Tuning a nanobody against a BamE domain protein from Nevskia

A leucine on one of the target's strands lay among a cluster of phenylalanines from the starting nanobody, in a site that mixed greasy side chains with charged ones. The target was an outer membrane protein assembly factor BamE domain-containing protein from Nevskia, possibly just one domain of it. All structures and binding effects described here were inferred by computation, not observed in an experiment.

Target sequence: MNAFRAVTLAGVFALAACSSKVTPENYDKIGPGMSRAEVHAILGKPDDVNAEDIGGLLSLSKERWHAGKKVLTVTYGNDSVALKSFETESDTPK

Starting nanobody: QVQLAESGGGLVQAGGSLRLSCAASGRQEQVVFIGWFRQAPGKERDFVAGIFWLFEIMYYADSVKGRFTITRDNYKNTLYLQMDSLKPEDTAVYYCKGFVWKDDAEGFPFVWGQGTLVTVSS

Here is the predicted structure of the unmutated complex.
């Protein structure tokens, strides 16, 4: 009883499961003032997180989720959604 | 590119008022947040007041609350800083800073304006 090929089957399930949450439908559910926790409940864990503190008063943070060549980006002021986008990722560094 | 231009600085007596303007041009639709910062001689740039452009969520440093007010003119793409009850400690070069949104940028790309000097004499 040798199940070496059965071990690789788990990788296939993981790939299929990872593609389902970053969709136009879920993007449309993200609204202004929504908390980070609420966004994560819709989109799952972000792929990238960046934050910048401004004078101890305001934290800007940006979270990104990749869906193929498209990237869904949510920008927060403190814990509130301030902007969102769902665009094709640029190859040009800026 | 987004470009920012400040105006309205000058010399004023303590207790007086000034209004600064920060006009955004170019690709201003990419601006997430515009804020006023100030730099007194020998000090770092400190946050004064700012706004998340789309939703008008406003923030003020404690040192200026009740004295300074920001307002937005979305038609002119201009942020105003109304400075009332000015004190000598408000003397600084005032800059506007725009944090811009880009899909593929790490961190928060930004632009500074050139600055406008405010001098408050005692």
């Amino acid at each position: 009883m040798n199940a070496f090929r059965a071990v690789t089957l788990a990788g296939v399930f993981a790939l299929a499961a990872c593609s389902s949450k970053v969709t136009p439908e879920n993007y449309d559910k993200i609204g202004p003032g929504m908390s980070r926790a609420e966004v994560h409940a819709i989109l799952g864990k972000p792929d990238d997180v960046n934050a910048e503190d401004i004078g101890g008063l305001l934290s800007l943070s940006k979270e990104r989720w990749h869906a193929g060549k498209k990237v869904l980006t949510v920008t927060y002021g403190n814990d509130s959604v301030a902007l969102k986008s769902f665009e094709t990722e640029s190859d040009t560094p800026k | 590119q987004v470009q920012l231009a400040e105006s309205g600085g000058g010399l004023v007596q303590a207790g007086g008022s000034l209004r600064l303007s920060c006009a955004a041009s170019g690709r201003q639709e990419q601006v997430v947040f515009i804020g006023w910062f100030r730099q007194a001689p020998g000090k770092e740039r400190d946050f004064v007041a700012g706004i998340f452009w789309l939703f008008e969520i406003m923030y003020y440093a404690d040192s200026v609350k009740g004295r300074f007010t920001i307002t937005r003119d979305n038609y002119k793409n201009t942020l105003y800083l109304q400075m009332d009850s000015l004190k000598p400690e408000d003397t600084a070069v005032y800059y506007c800073k725009g944090f811009v949104w880009k899909d593929d940028a790490e961190g928060f790309p930004f632009v500074w304006g050139q600055g406008t000097l405010v001098t408050v004499s005692s």

Residues are numbered straight along each chain, not by an antibody scheme. That leucine was the target's Leu60, and it met the binder's Phe52 from CDR2 and Phe99 and Phe108 from CDR3. The binder's framework reached the target's Ile54 and Leu57, while CDR1 and CDR2 both touched Leu58 and Leu83. In each round, a script mutated the best design so far, called the working design, and the variant was compared with it.

Round 1. With F55L in CDR2 and E106I in CDR3, computed binding went up. The binder's Leu55 kept the old ring's contacts with the target's Pro32 and Ala82 and also reached Val81, so a branched side chain may have fitted this nonpolar patch well. Position 106 only grazed the target's Asn50, before and after. Neither mutation could be credited alone, and both entered the working design.

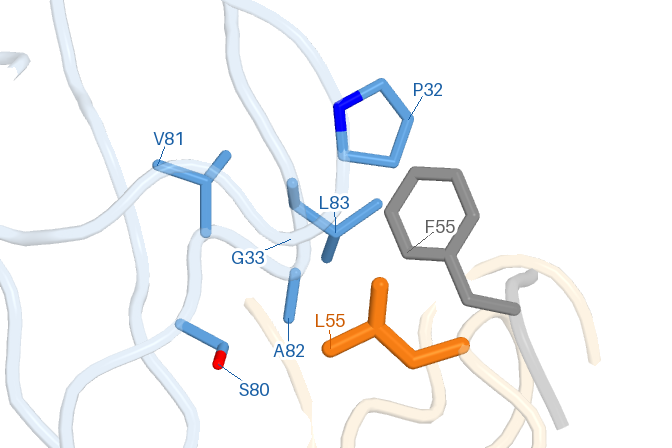
F55L beside the target's Pro32, Val81 and Ala82, with the old side chain in gray, the new one in orange and target residues in blue. Dashes in these pictures mark polar contacts in a single prediction; the discussion ignores those that don't recur across predictions.

Round 2. F52T and L55F, both in CDR2, ranked worse. The binder's Phe52 had rested against the target's Leu58, Leu60 and Gly77, a greasy surface that small, polar threonine might cover poorly. The other mutation put the ring back beside the target's Pro32 and Ala82. The variant could not be placed reliably, and either change might have been responsible.

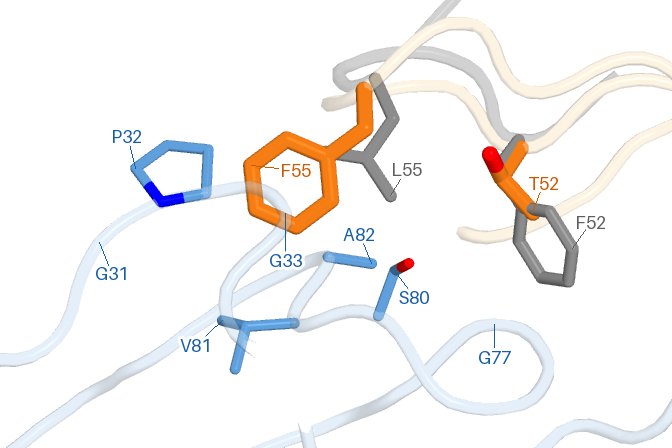
F52T and L55F, laid onto the earlier pose, near the target's Pro32, Gly77 and Ala82.

Round 3. The CDR3 pair D104F and F108K brought a large predicted loss. The binder's Asp104 had only brushed the target's Lys94, but Phe108 had lain across Ala51, Glu52, Leu60, Ser61, Lys62 and Thr75. No convincing complex emerged. Putting a charge into so enclosed a spot seemed the likelier cause, although the pair could not prove it.

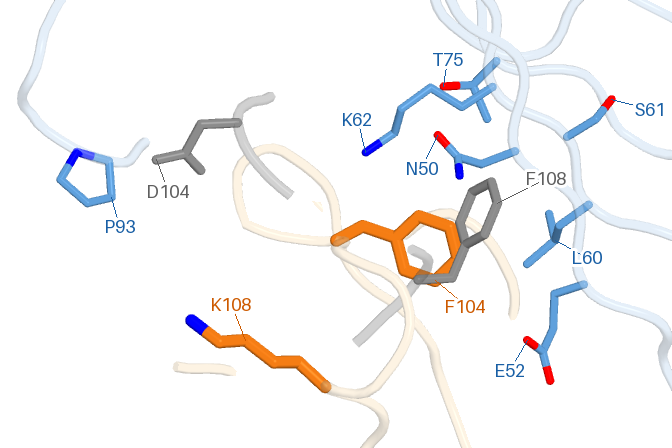
D104F and F108K, laid onto the earlier pose, with the target's Glu52, Leu60, Lys62 and Pro93.

Round 4. F33I in CDR1 was predicted to be deleterious. The binder's Phe33 had touched the target's Ile54, Leu58 and Leu60, and without it the binding position became uncertain. Isoleucine is hydrophobic too, so shape was the probable issue: it is shorter and branches right next to the backbone.

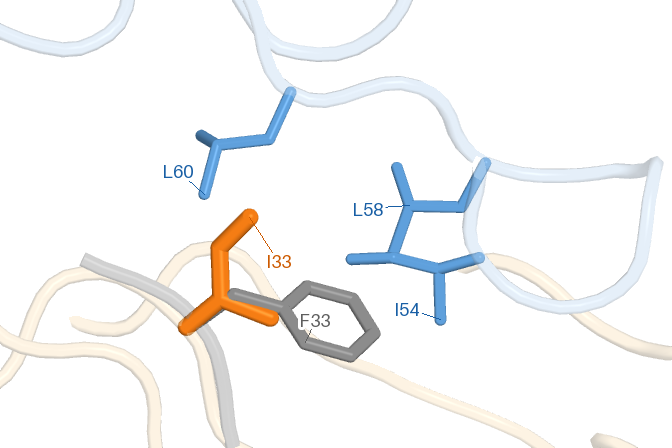
F33I facing the target's Ile54, Leu58 and Leu60.

Round 5. A variant carrying L55I and Y59L in CDR2 was less likely to bind, by the model. The binder's Leu55 had sat against the target's Pro32, Val81 and Ala82, while Tyr59 had leaned on Leu58 and hydrogen-bonded to Asn78. One mutation moved a branch point and the other removed a ring and its hydroxyl. With no dependable pose, their effects could not be separated.

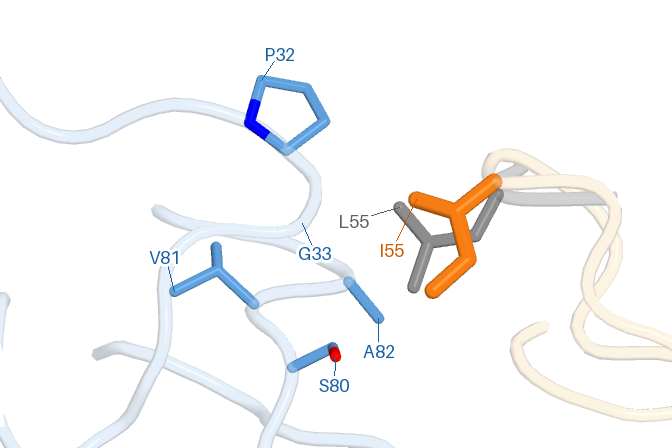
L55I next to the target's Pro32, Val81 and Ala82.

Round 6. Y59L alone also ranked worse, and again left the complex poorly defined. Leucine could in principle still touch the target's Leu58, but its side chain cannot hydrogen-bond to Asn78, which suggested that tyrosine's mix of ring and hydroxyl mattered. This mutation could have accounted for the previous round's loss, leaving the effect of L55I unknown.

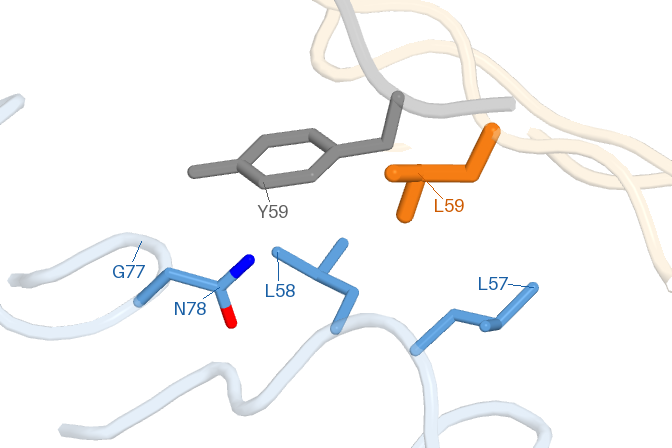
Y59L beside the target's Leu58 and Asn78.

Round 7. F99W in CDR3 was predicted to be neutral. Tryptophan kept the contacts with the target's Glu52, Ile54 and Leu60 and added a hydrogen bond to Glu52, while the binder's Trp101 picked up the target's Thr73. The position evidently had room for a larger ring, but the extra contacts brought no computed advantage, and Phe99 stayed.

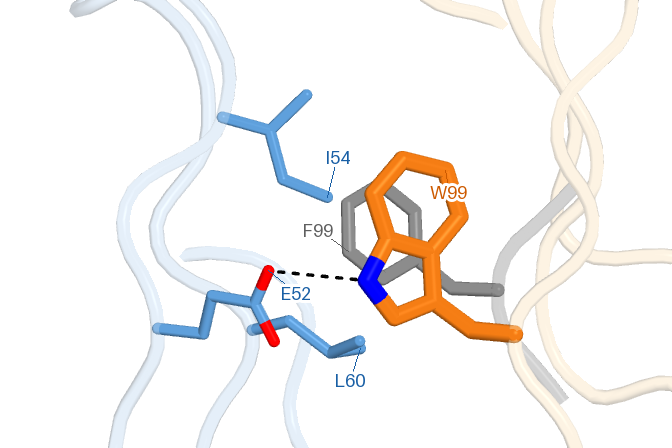
F99W against the target's Glu52, Ile54 and Leu60.

Round 8. W101A in CDR3 gave a predicted gain. The binder's Trp101 had pressed against the target's Leu83, which alanine only just reached. The contacts did not explain the gain, though removing a bulky ring may have let the loop settle more comfortably. Ala101 joined the working design.

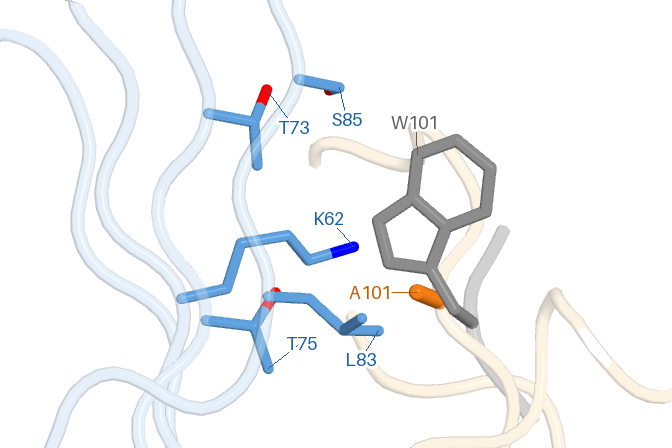
W101A near the target's Thr73, Leu83 and Ser85.

Round 9. Computed binding went down with L55K in CDR2. Lysine still touched the target's Pro32 and Ala82 but lost Val81, and its charge plausibly suited this nonpolar patch poorly. Elsewhere, the binder's Phe33 and Phe52 gained contacts with the target's Leu60 and Ala82, respectively, while Val32 left Leu60 and Tyr59 lost its hydrogen bond to Asn78.

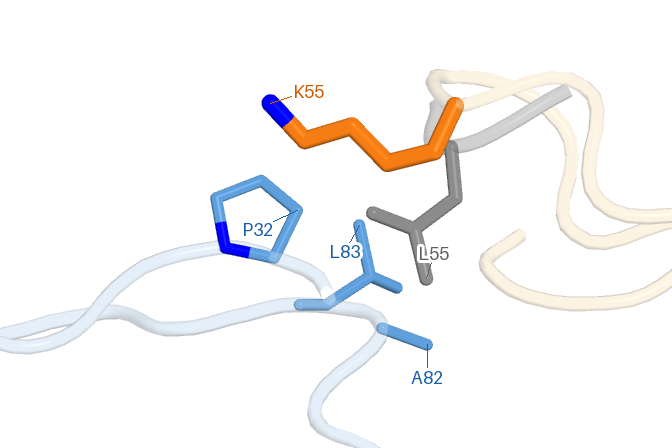
L55K by the target's Pro32, Ala82 and Leu83, with the old binder laid onto the new pose.

Round 10. F33M in CDR1 ranked about level with the working design and was not adopted. Methionine held on to the target's Ile54 but let go of Leu58, while the binder's Phe37 and Phe52 gained contacts with the target's Ile54 and Asn78, respectively. A long, flexible side chain may have stood in for the ring in a way that stubby isoleucine could not.

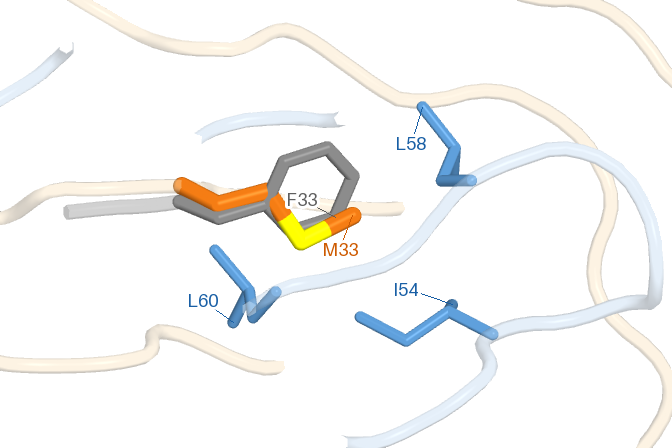
F33M with the target's Ile54, Leu58 and Leu60.

Round 11. Combining V31M in CDR1 with F108N in CDR3 ranked far worse. The binder's Val31 had made no consistent contact, whereas Phe108 had covered the target's Asn50 to Glu52 and Leu60 to Lys62. The variant had no trustworthy pose. Suspicion fell on the small, polar asparagine, but V31M could not be cleared.

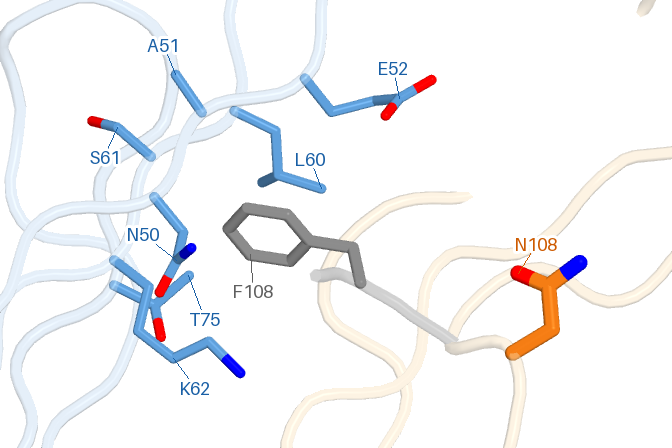
F108N, laid onto the earlier pose, by the target's Asn50 to Glu52 and Leu60 to Lys62.

Round 12. F108S by itself was predicted to be strongly deleterious. Serine is far too short to span the two stretches of target strand that the binder's Phe108 had covered, and no clear binding position survived. This tied a large loss to position 108 alone, probably through the removal of a buried hydrophobic side chain.

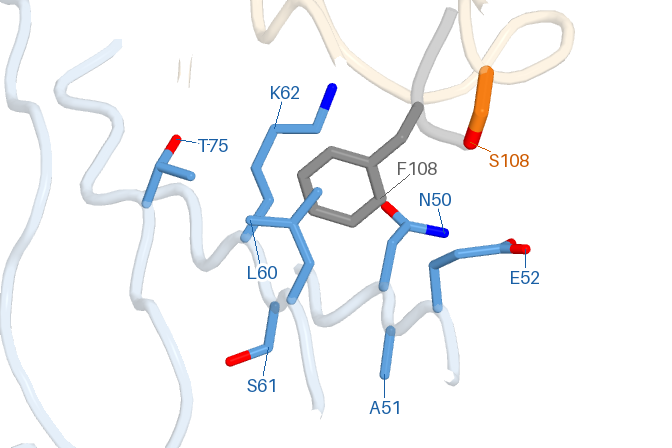
F108S, laid onto the earlier pose, near the target's Glu52, Leu60 and Lys62.

Round 13. F33W in CDR1 produced a predicted loss. Tryptophan retained the target's Ile54 and Leu58 and reached Leu60 as well, so the contacts alone did not account for the result. Taken with the isoleucine and methionine variants, it hinted at a space with a preferred size and shape, which tryptophan may have overfilled.

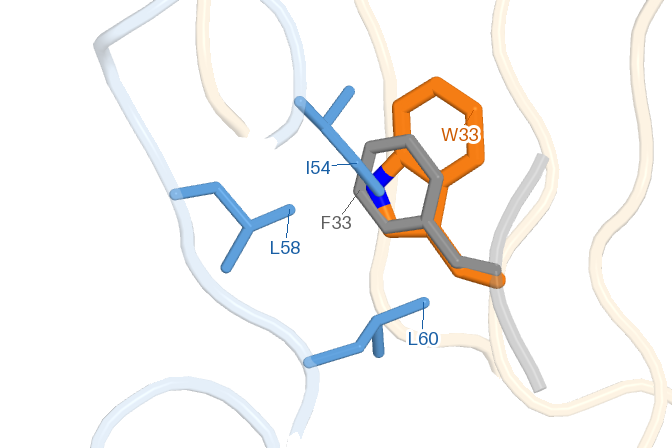
F33W among the target's Ile54, Leu58 and Leu60.

Round 14. With G107L in CDR3, computed binding fell sharply. The binder's Gly107 had made a backbone hydrogen bond to the target's Lys62, and the variant could not be positioned with confidence. Glycine allows backbone angles that other residues resist, so leucine may have distorted the loop that presented both this bond and the neighboring Phe108.

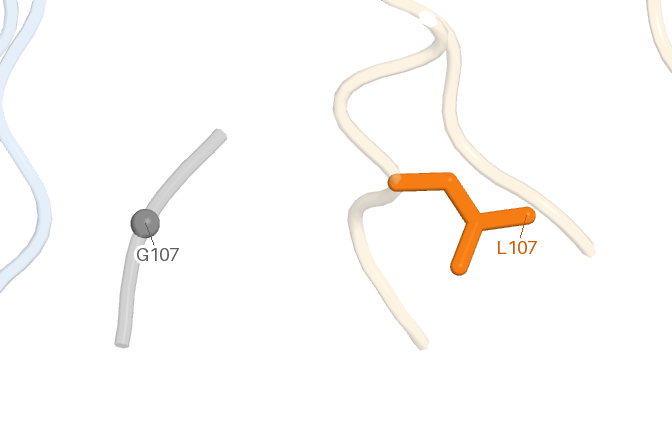
G107L, laid onto the earlier pose, with no target residue close enough to be drawn.

Round 15. F99Y in CDR3 was predicted to be beneficial. Tyrosine touched the same target residues as before, Glu52, Ile54 and Leu60, while the binder's Phe47 lost contact with Ile54. No new hydrogen bond appeared to explain the gain, though a hydroxyl might suit the polar edge near Glu52 without tryptophan's bulk. Tyr99 was carried forward.

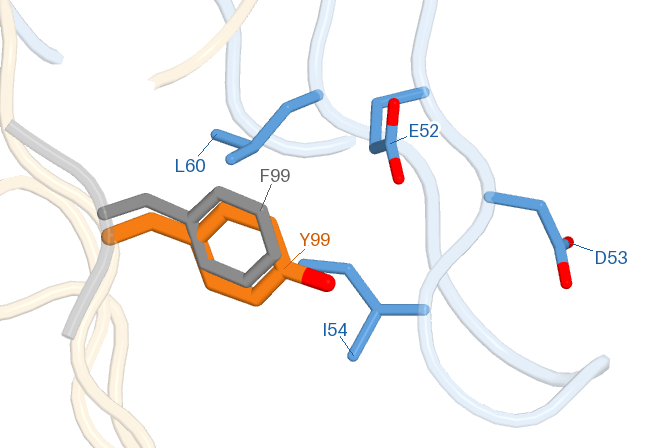
F99Y alongside the target's Glu52, Asp53, Ile54 and Leu60.

Round 16. F52I in CDR2 with D103P in CDR3 left computed binding essentially unchanged, and neither was kept. The binder's Ile52 traded the target's Leu60 for Leu58 and stayed by Gly77. Its Asp103 had hydrogen-bonded to the target's Ser85 but sat near the like-charged Glu87; proline gave up both and made a backbone hydrogen bond to Arg64. Nearby packing also shifted, so gains and losses may have canceled.

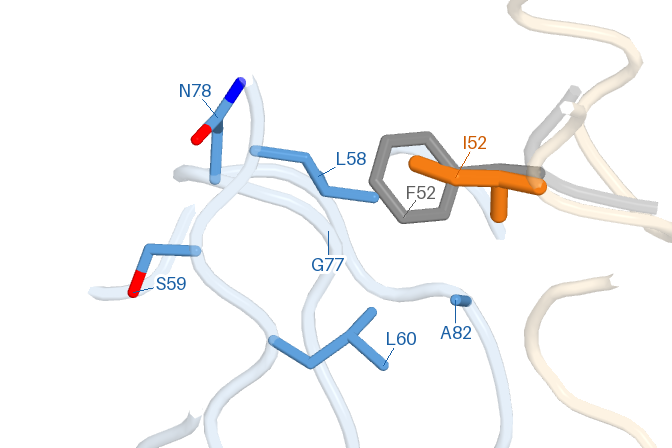
F52I near the target's Leu58, Leu60 and Gly77.

Round 17. F108N on its own made the design much less likely to bind, by the model. The ring's contacts around the target's Ala51, Glu52 and Leu60 gave way to an unresolved complex. Asparagine thus caused a large loss without V31M, and, like serine, pointed to a need for nonpolar bulk here.

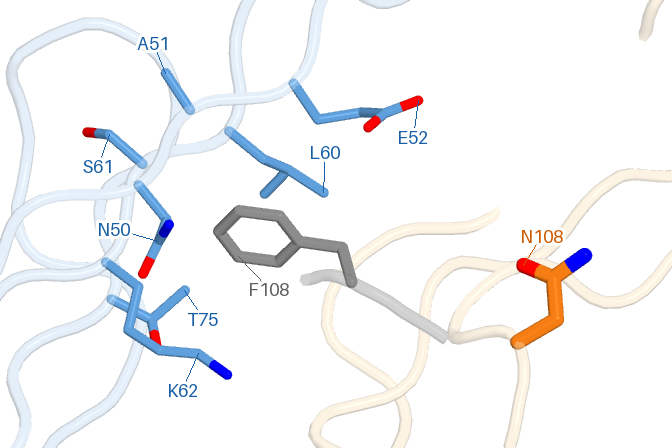
F108N, laid onto the earlier pose, facing the target's Ala51, Glu52, Leu60 and Lys62.

Round 18. Q30M in CDR1 together with I106P in CDR3 ranked worse. The binder's Gln30 had touched the target's Leu83, whereas methionine found no lasting partner. Pro106 turned a glancing contact with the target's Asn50 into a backbone hydrogen bond, and the binder's Phe47 regained Ile54. The lost contact or a stiffer loop might have outweighed these additions.

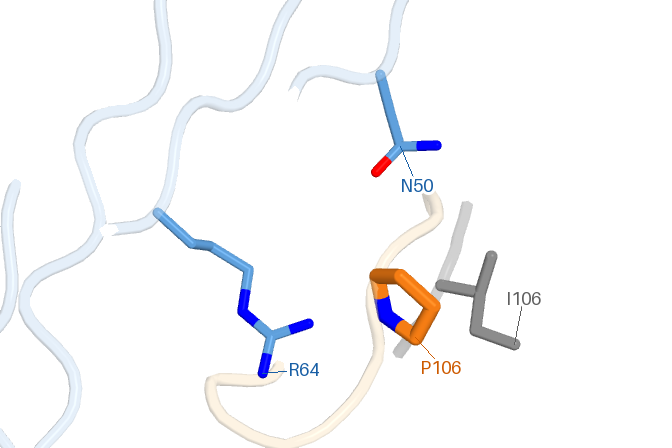
I106P near the target's Asn50 and Arg64.

Round 19. F52V in CDR2 and F108L in CDR3 ranked better, and both entered the working design. The binder's Leu108 kept the target's Ala51, Glu52, Leu60, Ser61 and Lys62, losing Asn50, while Val52 moved from Leu60 and Gly77 to Leu58. The binder's Phe33, Phe47 and Tyr59 gained the target's Leu60, Ile54 and Leu57, respectively, as Val32 left Leu60 and Leu55 left Val81. Smaller hydrophobic side chains may have let the surfaces settle together, but neither mutation was tested alone.

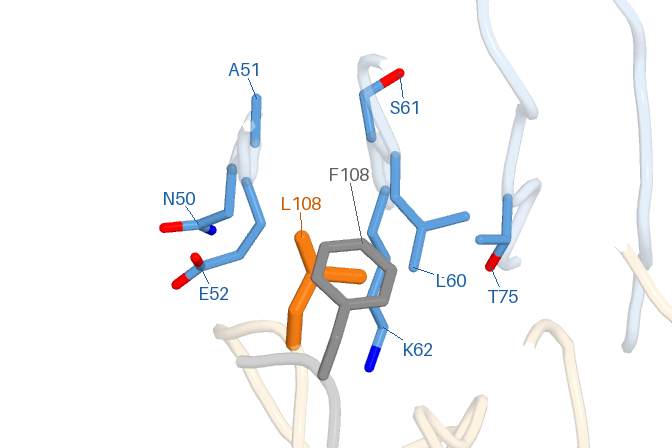
F108L against the target's Ala51, Glu52, Leu60, Ser61 and Lys62.

That variant was the best overall. It carried F52V, F55L, F99Y, W101A, E106I and F108L, ranked far better than the start, and had a confidently predicted interface.

Final nanobody: QVQLAESGGGLVQAGGSLRLSCAASGRQEQVVFIGWFRQAPGKERDFVAGIVWLLEIMYYADSVKGRFTITRDNYKNTLYLQMDSLKPEDTAVYYCKGYVAKDDAIGLPFVWGQGTLVTVSS

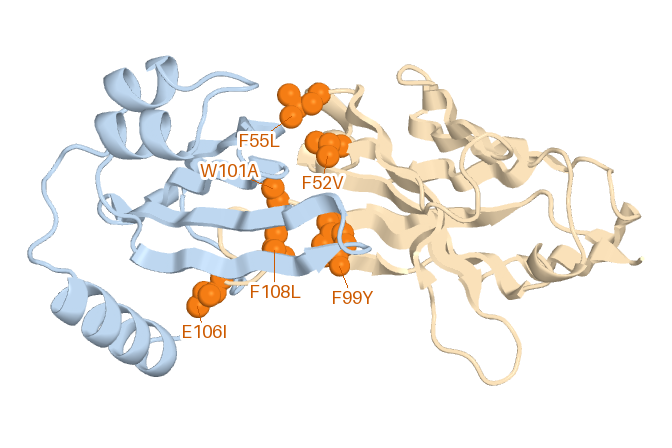
The final complex, with the target in pale blue, the binder in pale orange and the side chains that differ from the start as orange spheres.

For this target, the predictions favor well-fitted hydrophobic cover over its Ile54, Leu57, Leu58 and Leu60. The binder's position 108 needs a sizable nonpolar side chain, either phenylalanine or, at least alongside Val52, leucine. Position 33 suits phenylalanine or methionine, position 99 prefers tyrosine, and position 52 can take a smaller aliphatic residue in the combinations tried. Leu55 suits the patch at the target's Pro32 and Ala82, and position 101 does better with alanine than with tryptophan.

The predictions also favor keeping the polar anchors: the binder's Tyr59, hydrogen-bonded to the target's Asn78, and Gly107, which joins Lys102 and Ala105 in backbone hydrogen bonds to the target's Lys62. They argue against polar or charged residues at binder position 108, and against leucine at 107 or 59, lysine at 55, and isoleucine or tryptophan at 33. Added bulk or an extra hydrogen bond does not by itself promise a computed gain.